# Side-chain swaps in a nanobody against S100-A8

The target was protein S100-A8: MLTELEKALNSIIDVYHKYSLIKGNFHAVYRDDLKKLLETECPQYIRKKGADVWFKELDINTDGAVNFQEFLILVIKMGVAAHKKSHEESHKE

The starting nanobody, numbered sequentially along the chain like the target, was: QVQLQESGGGLVQAGDSLRLSCTTSGSGFIILASGWFRQAPGEEREFGASINAAGNTYYADSVKGRFTISRDNAKNTVYLQMNSLKAEDTAVYYCAAFVRLIGEPHPWRLYWGQGTQVTVSS

Predicted structure:
């Protein structure tokens, strides 16, 4: 039986694998694969930074691919931004 | 459970071709990607070729143009066609399958075959 947080984590991991399994190492998201990930999975306020900028920020070990730990940086930034937007919209009282 | 069975290895001459096969059996899983890796004596296992569920293929630079990965979904079998073989291709070749187990809380698994020896003599 999975907790709600475990279900959410599995969803995040499934998204990563959708792009990490396109080519090469099964745990690598290459620059063009990250572009597809951003276009498909991310809202405009994330996408607007651009795939090249995101790739440079995420590829911390500079091996030419985004591993899962590096992908989680994107997820953290998305989560913080989404949480902030929710609070701004919920200030109507 | 998931089992991978490789076949097709052997001893050949430089310039020859070989076709490796890998059949995945068992139940309770979905194959997300398959691949071939190889390991020469004293070296680390290296990526050779992969094919994902969508049919995308990818090759290491050292084999691109000479090796072709393909699959037959009806047979749950992945093939590696190896042409223009060189002495440097001598290695144990491993089939790998990245799967999602059905009904498991942490369902991602990477399975490996036992390996098949490919030896290329000059």
């Amino acid at each position: 039986m999975l907790t709600e947080l475990e279900k959410a984590l599995n969803s995040i991991i499934d998204v990563y694998h959708k792009y990490s399994l396109i080519k090469g190492n099964f745990h690598a998201v290459y620059r063009d694969d990250l572009k597809k990930l951003l276009e498909t999975e991310c809202p405009q306020y994330i996408r607007k930074k651009g795939a090249d900028v995101w790739f440079k920020e995420l590829d911390i070990n500079t091996d030419g691919a985004v591993n899962f730990q590096e992908f989680l940086i994107l997820v953290i930034k998305m989560g913080v931004a989404a949480h902030k937007k929710s609070h701004e919209e919920s200030h109507k009282e | 459970q998931v089992q991978l069975q490789e076949s097709g290895g052997g001893l050949v001459q430089a310039g020859d071709s070989l076709r490796l096969s890998c059949t995945t059996s068992g139940s309770g899983f979905i194959i997300l990607a398959s691949g071939w890796f190889r390991q020469a004596p004293g070296e680390e296992r290296e990526f050779g070729a992969s094919i994902n569920a969508a049919g995308n293929t990818y090759y290491a630079d050292s084999v691109k143009g000479r090796f072709t990965i393909s699959r037959d979904n009806a047979k749950n079998t992945v093939y590696l066609q190896m042409n223009s073989l060189k002495a440097e291709d001598t290695a144990v070749y491993y089939c790998a399958a990245f799967v999602r187990l059905i009904g498991e809380p942490h369902p991602w698994r990477l399975y490996w075959g036992q390996g098949t020896q490919v030896t290329v003599s000059s």

All structures and binding changes here were computed, not measured, and each outcome reflects how a structure prediction model judged that variant's interface.

## L32M + G35D + Y58M

In terms of predicted binding, L32M + G35D + Y58M was a large step backward from the parent sequence, here the starting design. In the binder's CDR1, L32 had rested against target L21 and G35 had grazed F26, while Y58 in CDR2 lay along target K23 and G24. The candidate could not be placed reliably. A charge beside F26 or the loss of the tyrosine ring may have hurt, but the swaps could not be separated.

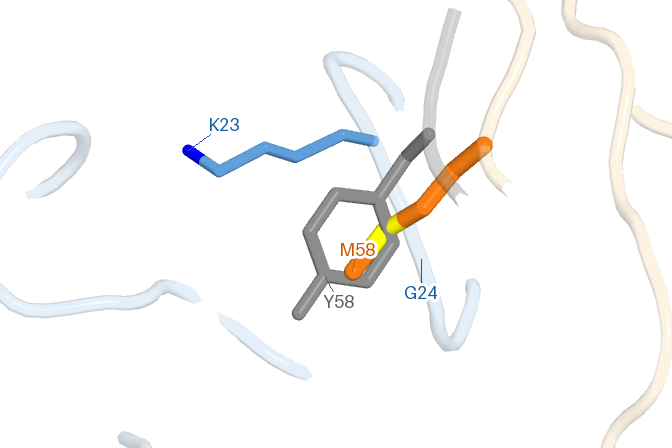
Y58M beside target K23 and G24, with the old side chain in gray, the new one in orange and target residues in blue. In every panel, a dashed line is a polar contact in that particular model; the description keeps to bonds found in a majority of the models.

## A33V + G35M + F98G

Of the parent sequence and the A33V + G35M + F98G candidate, the parent was by far the better predicted binder. The binder's F98, in CDR3, had nestled against target H17, L21, F26 and H27, with A33 also touching L21 and F26. No dependable pose emerged. Glycine removed a broad aromatic surface, which was a plausible cause, though larger side chains at 33 and 35 may also have crowded F26.

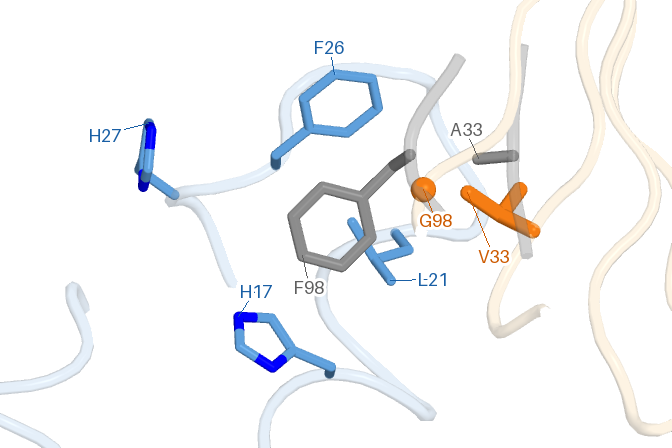
F98G and A33V near target H17, L21, F26 and H27.

## L32E + P105G + W108Y

When L32E + P105G + W108Y went into the binder, predicted affinity fell. In CDR3, W108 had covered the target's helical N10, I13, D14 and H17, hydrogen bonding to D14 and H17, and the backbone of P105 had bonded to N10. The new pose was uncertain. A smaller ring, a more flexible loop or the charge beside target L21 could each have contributed.

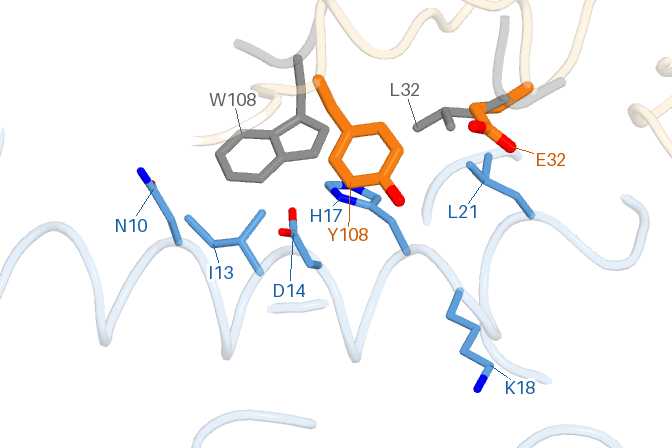
W108Y and L32E near target N10, I13, D14, H17 and L21.

## P105M

Predicted binding after P105M remained comparable. The binder's backbone hydrogen bond to target N10 disappeared, and the methionine reached target L2 instead. Either a hydrophobic contact made up for a polar one or neither mattered much. The parent sequence stayed unchanged.

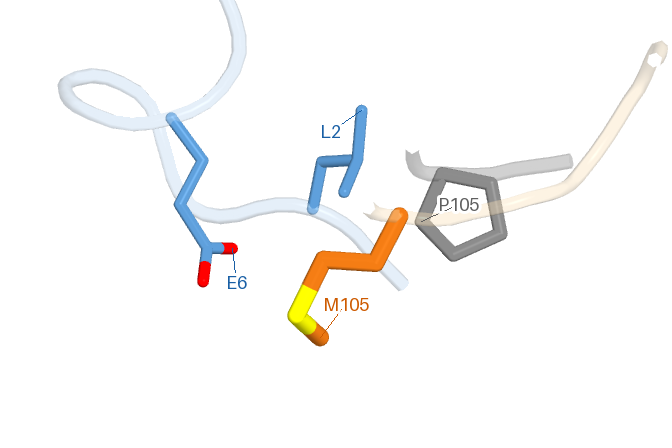
P105M near target L2 and E6.

## N52G + Y58F + P107A

With N52G + Y58F + P107A, the modelled interaction was undermined. The binder's N52, in CDR2, had only skimmed target L21 and I22, and P107 had skimmed N10. Phenylalanine kept the ring that had lain along target K23 and G24 but dropped its hydroxyl. With no trustworthy pose to inspect, the contacts did not explain the loss.

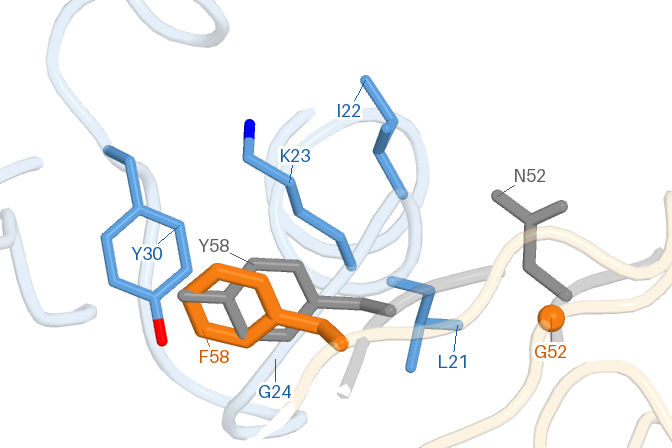
Y58F and N52G near target L21, I22, K23, G24 and Y30.

## S34T + R100Y + W108R

For predicted binding, S34T + R100Y + W108R was a step down from the parent sequence. The binder's R100 had formed a salt bridge with target D14, which tyrosine could not reproduce, and S34 had only brushed F26. Arginine at 108 might in principle have paired with D14, but it lacked tryptophan's broad face for covering the helix. The model found no convincing arrangement.

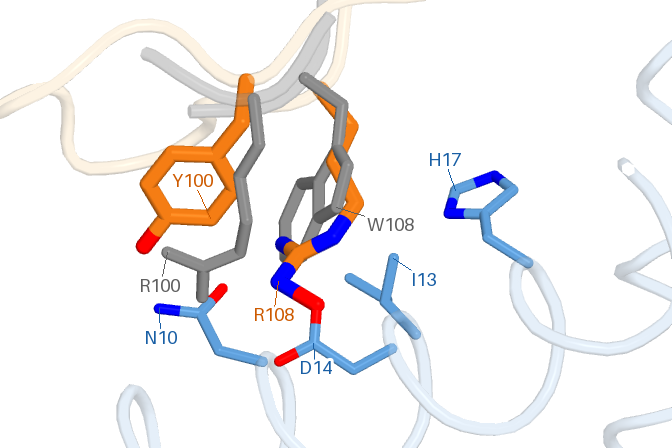
W108R and R100Y beside target N10, I13, D14 and H17.

## N52D

Between the parent sequence and N52D, the parent was predicted to bind much better. The binder's asparagine had made only glancing contact with target L21 and I22, yet this swap alone left the pose unresolved. Aspartate is nearly the same shape, but it is charged and its side chain cannot donate a hydrogen bond. The amide itself probably mattered, which would also fit the earlier decline with glycine here.

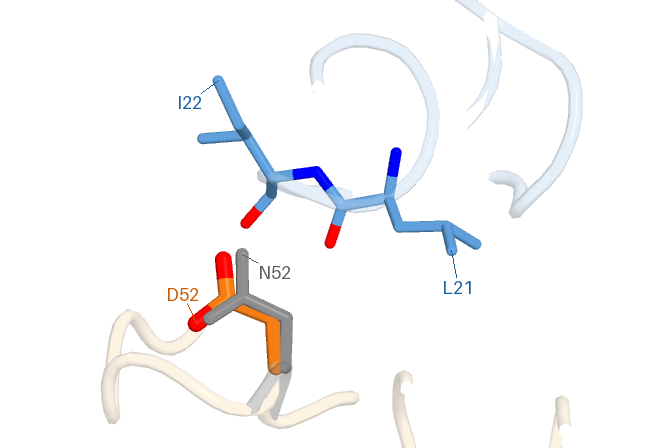
N52D laid onto the earlier design's pose, beside target L21 and I22.

## L32N + F98V + W108M

Putting L32N + F98V + W108M into the binder sent predicted affinity sharply down. The candidate placed a polar group where leucine had met target L21 and removed both CDR3 rings that had spanned the surface from N10 to H27. Its position on the target was unclear. Valine and methionine are hydrophobic, but they probably could not reproduce those wide, flat contacts.

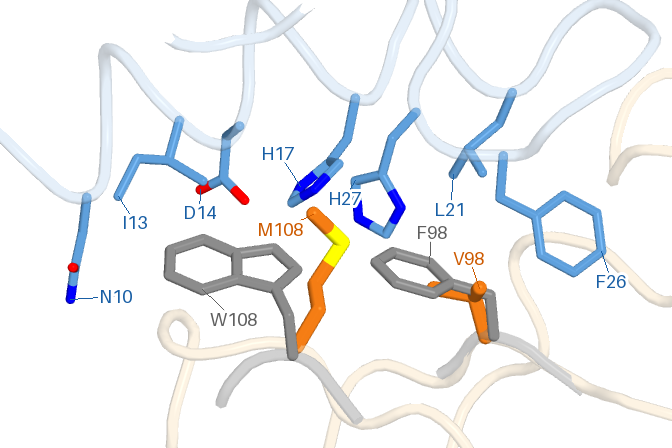
W108M and F98V laid onto the earlier design's pose, near target D14, H17, L21, F26 and H27.

## L32E + A97I + L110E

Predicted binding after L32E + A97I + L110E improved. In CDR3, E110 kept leucine's contact with target F26 and added a hydrogen bond to H27, while I97 came just within reach of F26. E32 still leaned on target L21. Glutamate can lay its carbon stem against a hydrophobic neighbor while its tip accepts a hydrogen bond, which may have suited position 110.

Elsewhere, the binder's N52 bonded to the backbone of target I22, and A96 met F26. R100 lost its salt bridge, and W108 lost touch with N10 and I13. No single swap could be credited, and all three entered the parent sequence.

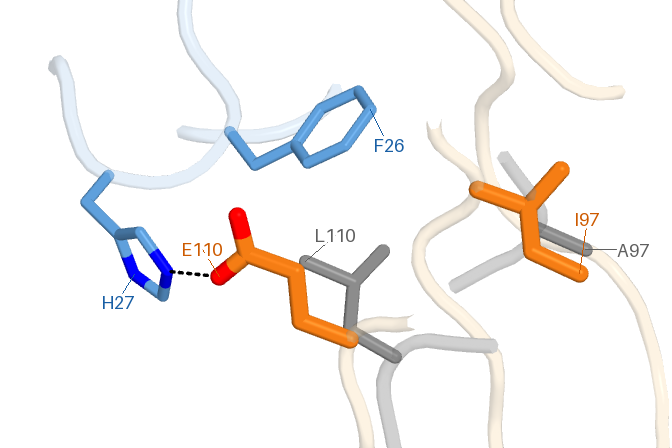
L110E and A97I beside target F26 and H27.

## G35W + S50T + I97T

G35W + S50T + I97T weakened the modelled interaction. The binder's W35 reached target L21 and F26 and bonded to the backbone of G24. However, S50 in CDR2 had already bonded to that backbone, and T50 gave this up for contact with K23. T97 drifted from the target, binder E32 left L21, A33 left F26, and N52 lost its bond to I22. Even with the R100 salt bridge restored, the added bulk seemed to displace useful contacts.

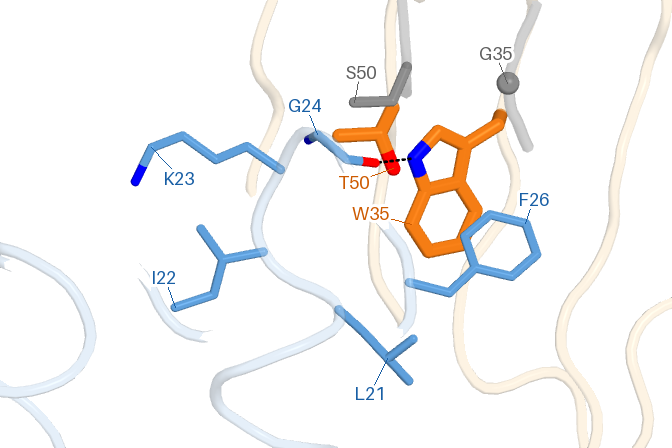
G35W and S50T against target L21, I22, K23, G24 and F26.

## A33I

In terms of predicted binding, A33I was an improvement over the parent sequence. Alanine in CDR1 had by now touched only target F26, whereas isoleucine reached L21, K23 and F26. The binder's framework residue F37 also regained contact with F26. The larger branched side chain probably filled spare room against the loop, so the earlier loss involving A33V may have come from its companion swaps. A33I was carried forward.

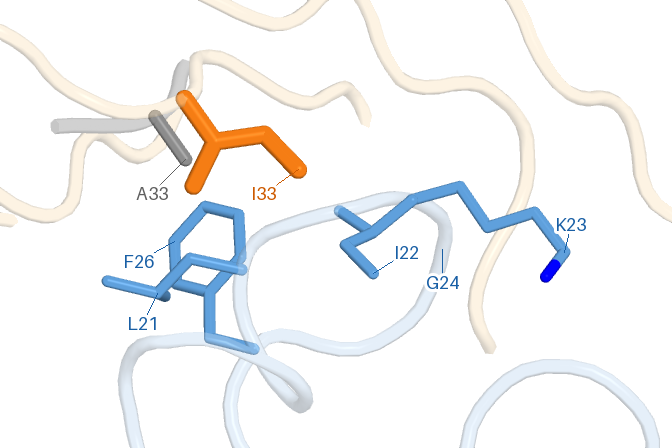
A33I beside target L21, K23 and F26.

## I33Y + A96V + F98A

Of the parent sequence and I33Y + A96V + F98A, the parent was the far stronger predicted binder. The binder's Y33 retained target L21 and F26 and bonded to the backbone of G24, and V96 stayed against F26. But A98 merely grazed L21 and F26, abandoning H17 and H27. Binder W108 also lost its bond to H17, and Y58 left target Y30. New contacts along the loop apparently could not offset these losses.

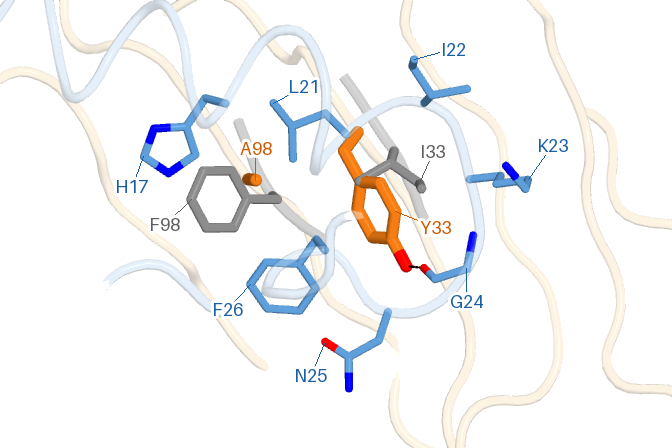
I33Y and F98A near target H17, L21, G24 and F26.

## E32L + N56D + P107Q

Once E32L + N56D + P107Q went in, predicted affinity rose. Restoring the binder's L32 put a hydrophobic side chain back against target L21. Positions 56 and 107 made no consistent contact before or after, but neighboring H106 traded its hydrogen bond with target N10 for one with D14 and settled against both. Meanwhile binder F98 slipped off H27, and W108 off L21. Removing the proline may have let CDR3 adjust, though that swap was never tested alone. This became the parent sequence.

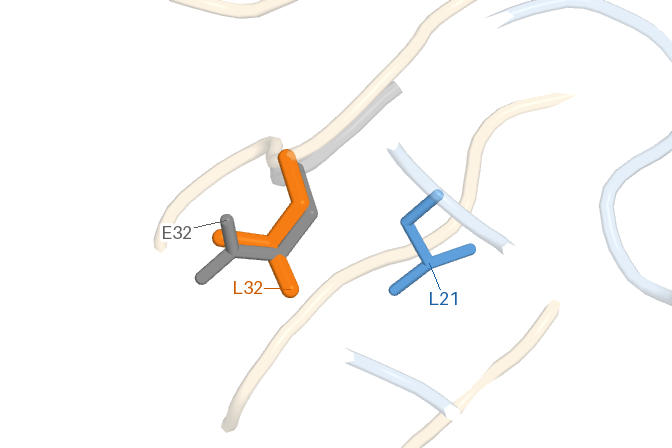
E32L beside target L21.

## A54D + D56N + T57I

Predicted binding improved with A54D + D56N + T57I, all in the binder's CDR2. Positions 54 and 57 stayed clear of the target, and the restored N56 only brushed I22 and K23. Nearby, binder N52 gained a hydrogen bond to the backbone of target L21 and closer contact with I22, while H106 and W108 loosened their hold on D14. Any benefit was probably indirect, through the shape of CDR2. All three swaps were kept.

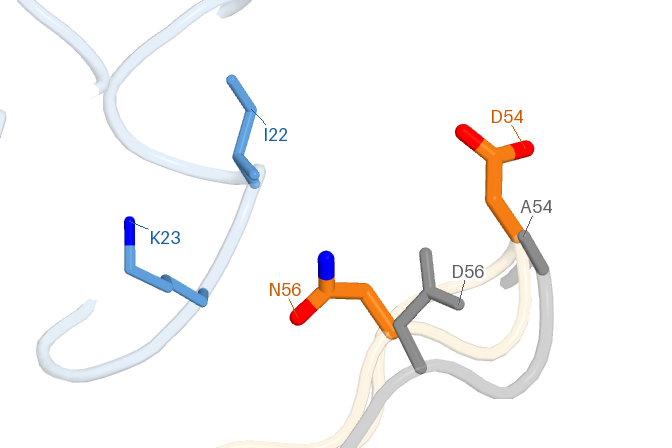
D56N and A54D near target I22 and K23.

## I97A + F98Y + W108Y

Because of I97A + F98Y + W108Y, the predicted interaction suffered. The binder's Y98 matched phenylalanine's contacts and added a hydrogen bond to target H17. Y108 still touched H17 and reached I13, but bonded to D14 instead of H17. A97, like isoleucine, only skimmed F26. These contacts offered no clear explanation, although every candidate that replaced W108 had fared worse.

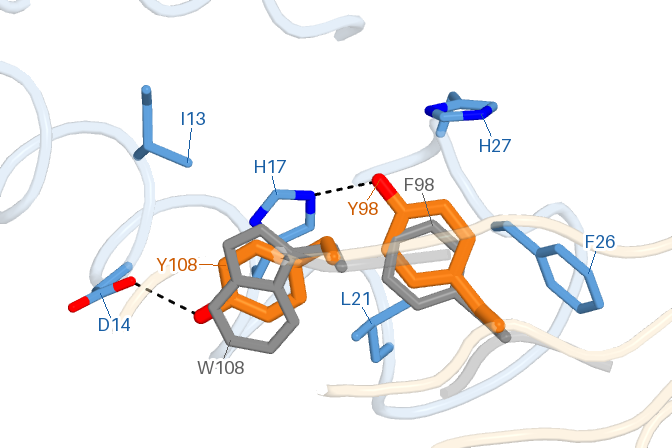
F98Y and W108Y near target I13, D14, H17, L21, F26 and H27.

## Y58T + F98L + E110M

As for predicted binding, Y58T + F98L + E110M was a major setback from the parent sequence. It removed the binder's ring along target K23, G24 and Y30, the ring between H17 and F26, and the glutamate bonded to H27. No reliable pose remained. Leucine and methionine preserved hydrophobic bulk, so shape and polar pairing probably mattered too.

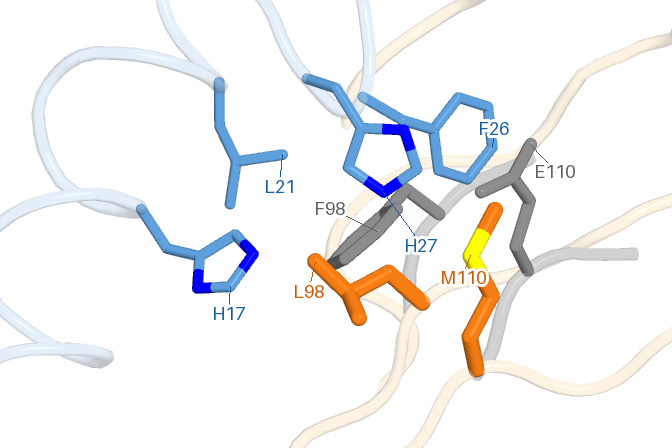
F98L and E110M near target H17, L21, F26 and H27.

## What the predictions favored for S100-A8

The best design was the A54D + D56N + T57I candidate: QVQLQESGGGLVQAGDSLRLSCTTSGSGFIILISGWFRQAPGEEREFGASINADGNIYYADSVKGRFTISRDNAKNTVYLQMNSLKAEDTAVYYCAIFVRLIGEPHQWREYWGQGTQVTVSS

Relative to the start, it carried A33I + A54D + T57I + A97I + P107Q + L110E. It was predicted to bind far better, with a confidently modelled interface.

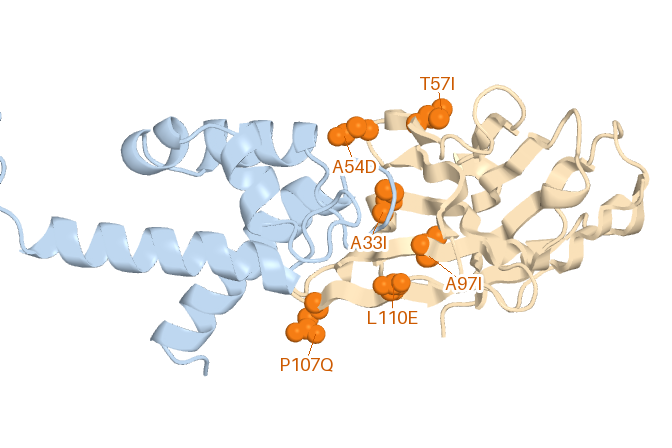
The final complex, with the target in pale blue, the binder in pale orange and side chains that differ from the start as orange spheres.

The predictions favored a close hydrophobic fit around target L21 and F26, supplied by the binder's L32, I33, F37, A96 and F98. Isoleucine at 33 was the only gain traced to a single swap. Along the target's L21 to G24 stretch, they favored small polar side chains, N52 and S50, bonding to the backbone, with F47 and Y58 lying alongside. Around the target's histidines and D14, they favored W108 against H17, H106 bonded to D14, and E110 bonded to H27. The starting R100 salt bridge was not needed in the final model.

The clearest swap to avoid was aspartate at binder position 52. The predictions also disfavored every candidate that shrank F98, replaced W108 or Y58, or enlarged G35, although those swaps always came with others. Extra hydrogen bonds did not guarantee a gain: the favored designs kept these aromatic side chains and refined the fit around them.